Interviewer: The target is an NADP-dependent oxidoreductase domain-containing protein from Agaricomycetes, possibly just one domain of it.

Target sequence: MSTRIPLLFGTMTIGFDGKNRVRTSKENDCQELLDTFFSHGHTELDTAQVYAEGTTEQVLAKLDVKNATIDTKVWPVNPGDHSPEKLRSIFLTSLQHLKHNVRVLYLHAPDRSVPFEDTVREINNLYKEGRL

Starting minibinder: GLRIHIDLFPGDDPDEPNYILVSFADEFEDGNLPIKVSHPVRIEFPNDDIDLGDPEYYQKVQIRLLKLLGESPITTLEDVIEVVREMLEEFRRQ

Here is the predicted structure of the unmutated complex.
Amino acid sequence: MSTRIPLLFGTMTIGFDGKNRVRTSKENDCQELLDTFFSHGHTELDTAQVYAEGTTEQVLAKLDVKNATIDTKVWPVNPGDHSPEKLRSIFLTSLQHLKHNVRVLYLHAPDRSVPFEDTVREINNLYKEGRL
Amino acid sequence: GLRIHIDLFPGDDPDEPNYILVSFADEFEDGNLPIKVSHPVRIEFPNDDIDLGDPEYYQKVQIRLLKLLGESPITTLEDVIEVVREMLEEFRRQ
Repeated sequence: MSTRIPLLFGTMTIGFDGKNRVRTSKENDCQELLDTFFSHGHTELDTAQVYAEGTTEQVLAKLDVKNATIDTKVWPVNPGDHSPEKLRSIFLTSLQHLKHNVRVLYLHAPDRSVPFEDTVREINNLYKEGRL
Repeated sequence: GLRIHIDLFPGDDPDEPNYILVSFADEFEDGNLPIKVSHPVRIEFPNDDIDLGDPEYYQKVQIRLLKLLGESPITTLEDVIEVVREMLEEFRRQ
């Protein structure tokens, strides 16, 4: 009955020193965590635009992620952040910071001020453009 | 498909317990818009002998957790709890 379920490495505690929830900020220490995770055959990293006040994605940019896939997320800090224009802007900022390809973009929480269909349509546009 | 997301956190305040947050996530195959259906569970443990506020000690604990998770055929929450229990016993012996 034992089919192994893929693990995702949660990156919330990686970021710039002094930022929210950060416990690992030195590049060598961050790399050691990733290398350990990869050495057991895992390949999926989970991050978010809001982690460590935006600095988690910037730290990941400095690391050797090898062939790992990276998932990120957009939290609706303000109502309307999941609108097509805002979502696109926030995600492109993530790409700028992360400097690695993104496999999956999550909607971190609901933004009830935006029709879900509009949000999904824009994500599909990003996918068609090759940004996902 | 189904994924297991695991995070190791020190207590939010010095007198609160450390915890591991375990979430099961389900992703759609269509497009790249997964809907997470998650039920996070906290596995709490005392910070008396395990000070995750110390970055060097956090690193050691996180490294050991990753190794134990990598060596175990994890399919259920109970499997994660057993890994955490084994890890904690190792650190208490040290």

Designer: All structures and shifts in binding here are computed predictions, not measurements.

Interviewer: What happens with I4V and L33R, both in the binder's strands?

Designer: Predicted affinity is about the same, so the starting design remains the template. Like isoleucine, Val4 packs against target Ile5 and Leu7 and forms backbone hydrogen bonds with target Pro6 and Leu8. Strand pairing of this kind can suit either branched side chain. Binder Arg33 gives up leucine's contact with target Val120 and Ile123, with no evident net cost for the pair.

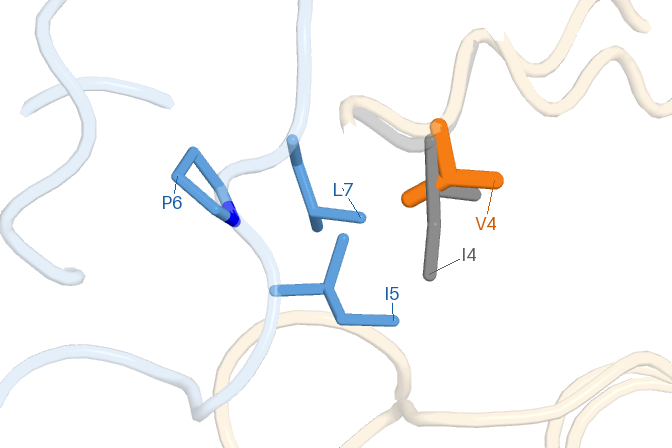
I4V beside target Ile5, Pro6 and Leu7, with the old side chain gray, the new one orange and target residues blue. Dashes in these pictures mark polar contacts in a single prediction; the text follows the consensus of the predictions, so the two can differ.

Interviewer: And L69V, in the binder's helix?

Designer: Predicted affinity is higher, and this becomes the template. Both side chains rest against target Leu7, while elsewhere binder Glu27 loses a hydrogen bond to target Tyr106. The contacts don't explain the gain, though a shorter hydrophobic side chain may fit more comfortably here.

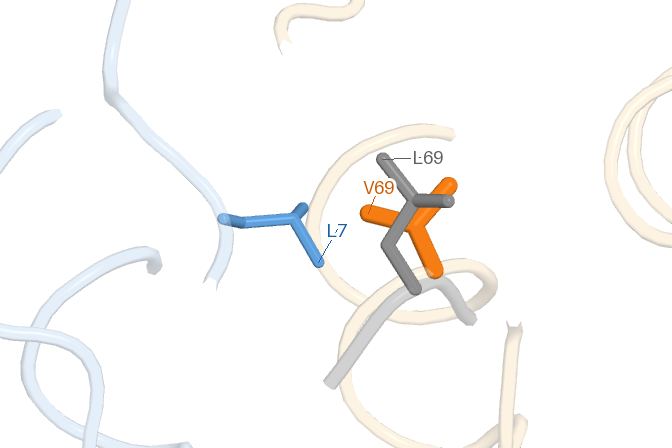
L69V with target Leu7.

Interviewer: What about R3H and L8A, in the first strand?

Designer: They lower predicted affinity, so neither is kept. Binder Arg3 lies across target Pro6, Leu8 and Glu44, forming a salt bridge with the glutamate. Histidine, shorter and mostly neutral, retains only the Leu8 contact. Binder Glu27 also loses its salt bridge to target Arg103. Lost charge pairing is a plausible cause, but L8A could contribute, even though that position only grazes target Thr13.

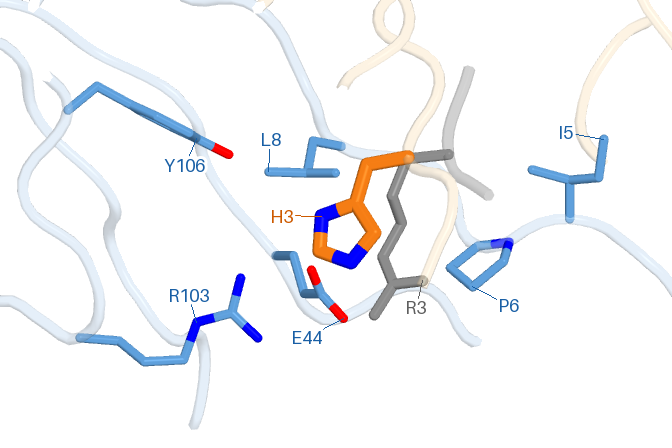
R3H with target Pro6, Leu8, Glu44 and Arg103.

Interviewer: How do F9L in that strand and K67E in the helix fare?

Designer: Predicted affinity is lower, and the template stands. The ring of binder Phe9 covers target Met12, Thr13 and Arg21, whereas leucine reaches only Met12. Binder Lys67 leans on target Thr36, which glutamate hardly reaches. Both changes reduce packing, so either could be responsible.

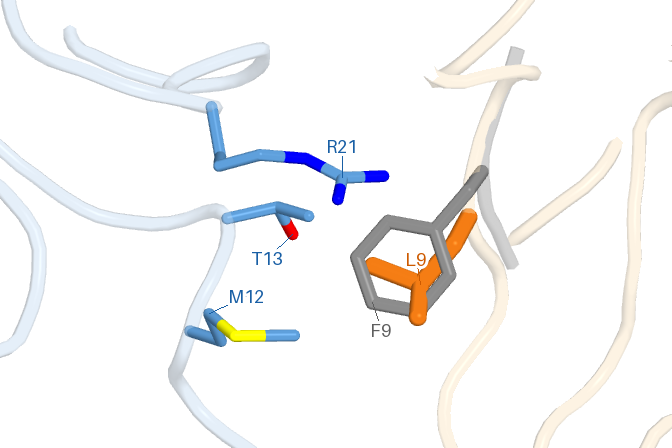
F9L with target Met12, Thr13 and Arg21.

Interviewer: What does P55E do in the helix?

Designer: It leaves predicted affinity essentially unchanged and isn't adopted. The binder's proline only brushes target Arg23. Glutamate packs against that arginine but also brings its negative charge near target Asp17, so the two effects may cancel.

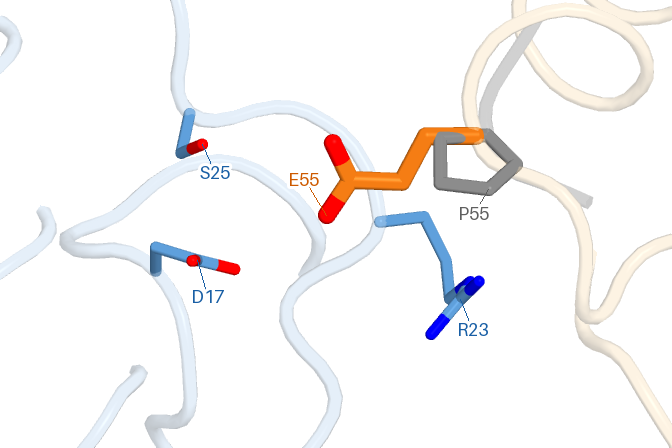
P55E with target Asp17, Arg23 and Ser25.

Interviewer: And F9V together with the helix change Q59R?

Designer: The pair gives lower predicted affinity and is dropped. Binder Val9 touches target Met12 and Arg21 but misses Thr13. Binder Gln59 hydrogen-bonds to target Glu32 and the backbone of Asp29, and packs against target Leu33. Arginine instead forms a salt bridge with Asp29 and reaches target Thr24 and the Arg23 backbone. Binder Ile63 and Leu66 lose some packing too. The new salt bridge apparently doesn't make up for the combined losses.

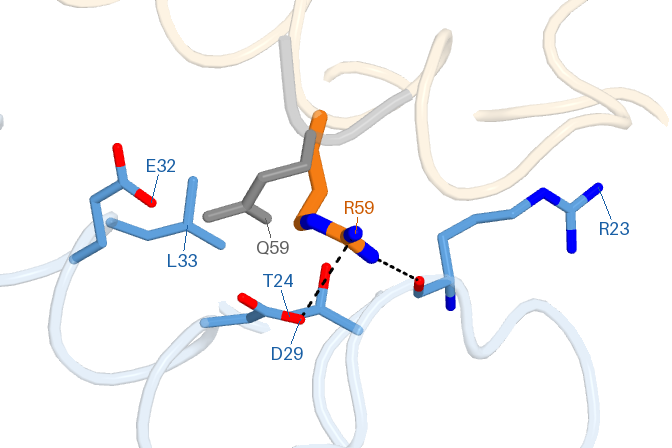
Q59R with target Arg23, Thr24, Asp29, Glu32 and Leu33.

Interviewer: What comes of H5S and I6V, neighbors in the first strand?

Designer: Predicted affinity is higher, and both join Val69 in the template. Binder His5 packs against target Leu8 and Asp46, while serine just skims Leu8. Binder Ile6 has only a faint contact with target Leu7 and Leu8, and valine has no persistent one. The contacts offer no clear explanation. Less bulk might let the strand settle, but neither change can be credited alone.

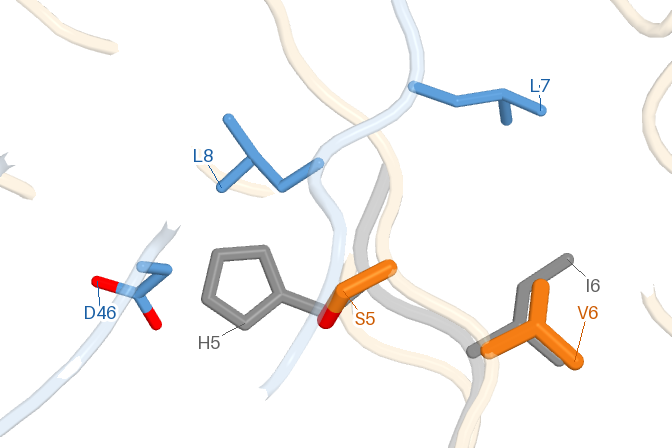
H5S and I6V with target Leu7, Leu8 and Asp46.

Interviewer: How about I35L in the third strand, with L52R in a loop?

Designer: Predicted affinity is much lower, so both are discarded. Binder Ile35 grazes target Tyr106, and binder Leu52 has a backbone hydrogen bond to target Arg23. Neither replacement holds a contact, and binder Gln62 comes away from target Leu33. Those losses seem small for such a drop. The original side chains may support the binder's own fold.

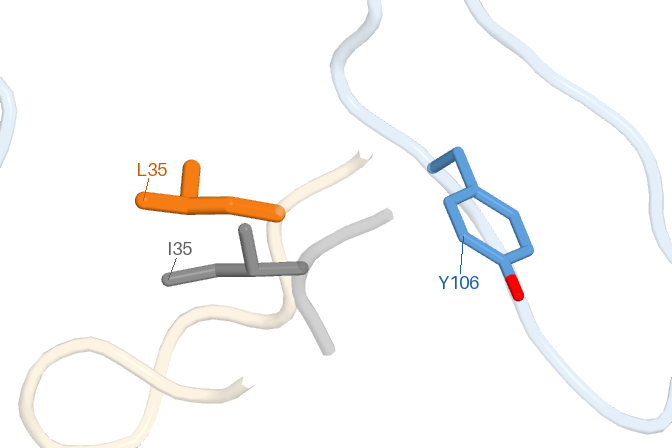
I35L with target Tyr106.

Interviewer: What about P34R, also in the third strand?

Designer: There is no real difference in predicted affinity, and the proline stays. It lightly touches target Leu105 and Tyr106. Arginine packs against target Val104 but sits close to target Arg103, where repulsion may offset the added contact.

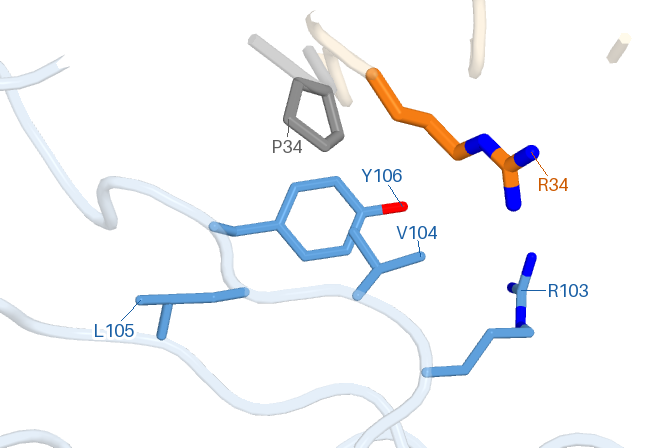
P34R with target Arg103, Val104, Leu105 and Tyr106.

Interviewer: And D7S in the first strand, with G70H in the helix?

Designer: These make predicted affinity far lower, and the template is retained. Binder position 7 has only a slight contact with target Gly10 either way. Binder Gly70 sits by target Leu7, His40 and His42. Histidine there adds hydrogen bonds to both target histidines and, through its backbone, to target Arg4. However, binder Leu66 loses its packing against target Phe9 and Leu33. The ring may wedge the helix away from that hydrophobic patch, though D7S could share the blame.

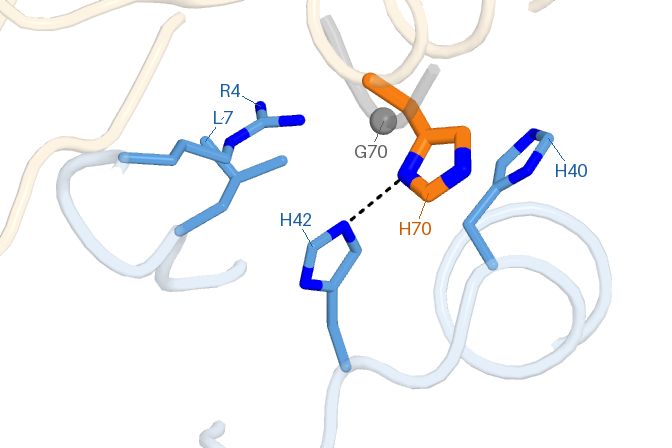
G70H with target Arg4, Leu7, His40 and His42.

Interviewer: What follows from K36L in the third strand and E71Y in the helix?

Designer: Predicted affinity ends up lower, so they aren't carried forward. Binder Lys36 packs against target Tyr106 and forms a salt bridge with target Asp46. Leucine preserves the packing but cannot pair with the acid. Binder Tyr71, like the glutamate it replaces, stays at the fringe near target His40. The missing salt bridge is the likelier cause, although this step doesn't isolate it.

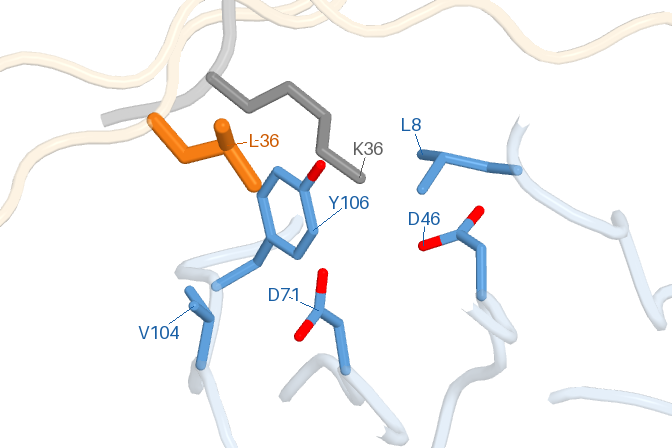
K36L with target Asp46, Asp71, Val104 and Tyr106.

Interviewer: How does the design respond to N32L, in a loop, and V69E?

Designer: With much lower predicted affinity, so the template holds. Binder Asn32 brushes target Ile123 and Asn124, and leucine loses even that. Binder Glu69 makes a backbone hydrogen bond to target Arg4 but abandons valine's packing on target Leu7. The whole binder shifts, and its Leu2 leaves target Ile5. A charge probably suits that hydrophobic spot poorly, though the loop change may matter too.

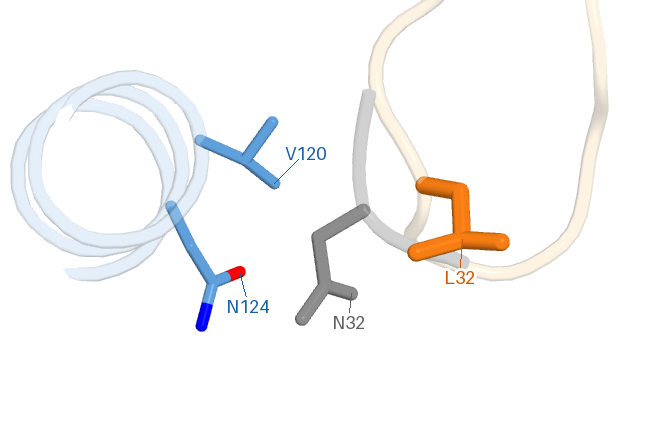
N32L with target Val120 and Asn124.

Interviewer: What about L2Q in the first strand and Y57I in the helix?

Designer: Predicted affinity is roughly level, and neither is taken up. Binder Gln2 makes weaker contact with target Ile5 than leucine does, but binder Phe24 now packs there, perhaps compensating. Binder position 57 has no lasting contact with either side chain.

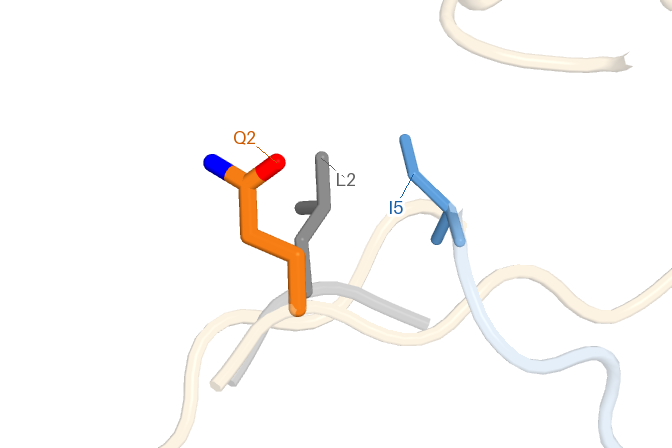
L2Q with target Ile5.

Interviewer: And P17L in a loop, with Q62H in the helix?

Designer: Predicted affinity is higher with these, and they enter the template. Binder position 17 stays clear of the target, and His62 packs against target Leu33 as glutamine does. Farther along the helix, the backbones of binder Val69 and Gly70 gain hydrogen bonds to target Arg4 and His42, respectively, while binder Leu66 and Lys67 leave target Thr36. The helix may sit a little better, but which change is responsible is unresolved.

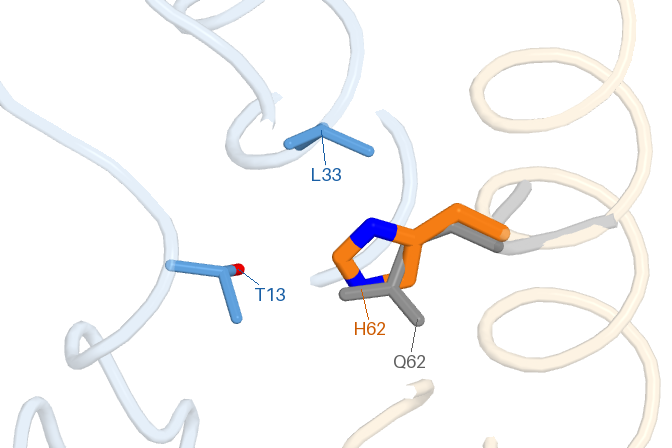
Q62H with target Thr13 and Leu33.

Interviewer: What if V6I and V69L restore those starting residues?

Designer: Then predicted affinity is lower, and both valines stay. Binder Ile6 gains packing on target Leu7 and a backbone hydrogen bond with target Gly10. Binder Leu69 still touches Leu7 but lacks the backbone bond to target Arg4, and binder Leu2 and Leu33 lose contact with target Ile5 and Phe116, respectively. The result agrees with the earlier preference for Val69, though the effect of Ile6 can't be separated.

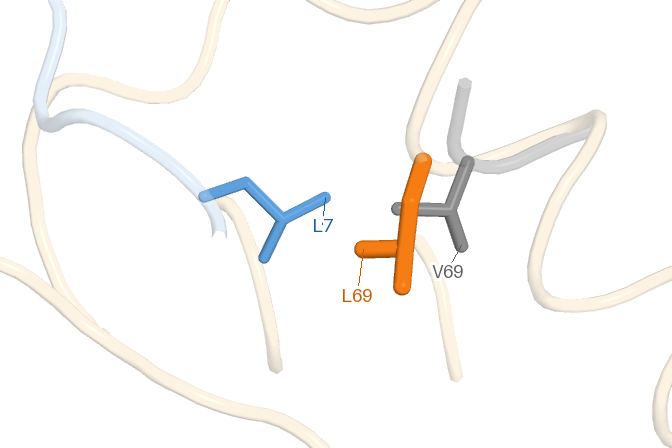
V69L with target Leu7.

Interviewer: What happens with L66F in the helix and S72L in the following loop?

Designer: Predicted affinity is far lower, and both are rejected. In the template, binder Leu66 nestles against target Phe9 and Leu33, and the backbone of binder Ser72 hydrogen-bonds to target Arg4. The variant has no reliably predicted placement, so its contacts can't be read. Crowding by the larger side chains is only a guess.

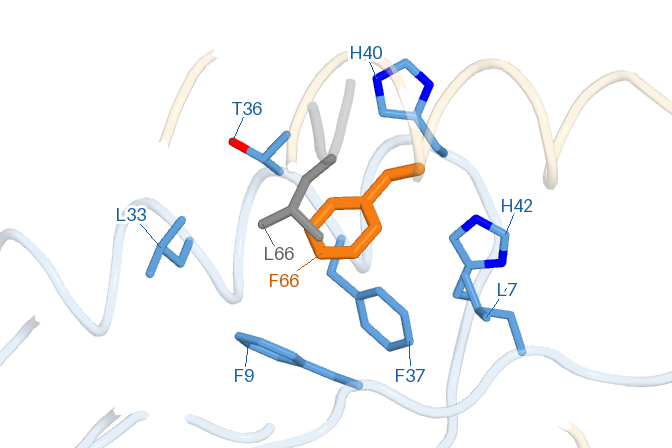
L66F with target Leu7, Phe9, Leu33, Thr36, Phe37 and His40.

Interviewer: Which design is best overall?

Designer: The template carrying H5S, I6V, P17L, Q62H and L69V. Its predicted affinity is much higher than the starting design's, and its interface is modelled with confidence.

Final sequence: GLRISVDLFPGDDPDELNYILVSFADEFEDGNLPIKVSHPVRIEFPNDDIDLGDPEYYQKVHIRLLKLVGESPITTLEDVIEVVREMLEEFRRQ

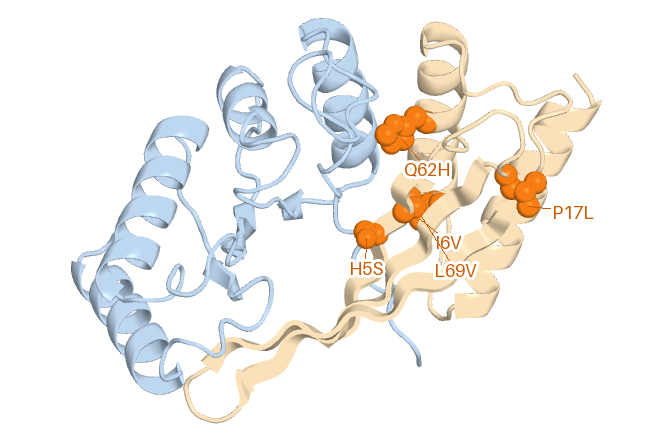
The whole final complex, with the target pale blue, the binder pale orange and side chains that differ from the start as orange spheres.

Interviewer: So what does this target want from a binder?

Designer: The predictions favor backbone pairing along target Ile5 to Leu8, through binder positions 4 and 74, with a branched hydrophobic side chain at 4. They favor long positive side chains at binder positions 3 and 36, facing target Glu44 and Asp46, and an aromatic ring at 9 over target Met12 and Thr13.

On the binder's helix, Gln59 supplies hydrogen bonds, while His62, Ile63 and Leu66 cover target Leu33. Compact residues do well at 69 and 70, as does the pair Ser5 and Val6. Only the preference for valine over leucine at 69 rests on a single change, so the rest is less certain.

The predictions argue against removing those salt bridges, shrinking binder Phe9, putting a negative charge at 69, adding bulk at 66 or 70, or replacing binder Ile35 and Leu52 together. Extra hydrogen bonds appear to be a poor trade when the helix loses its hydrophobic packing.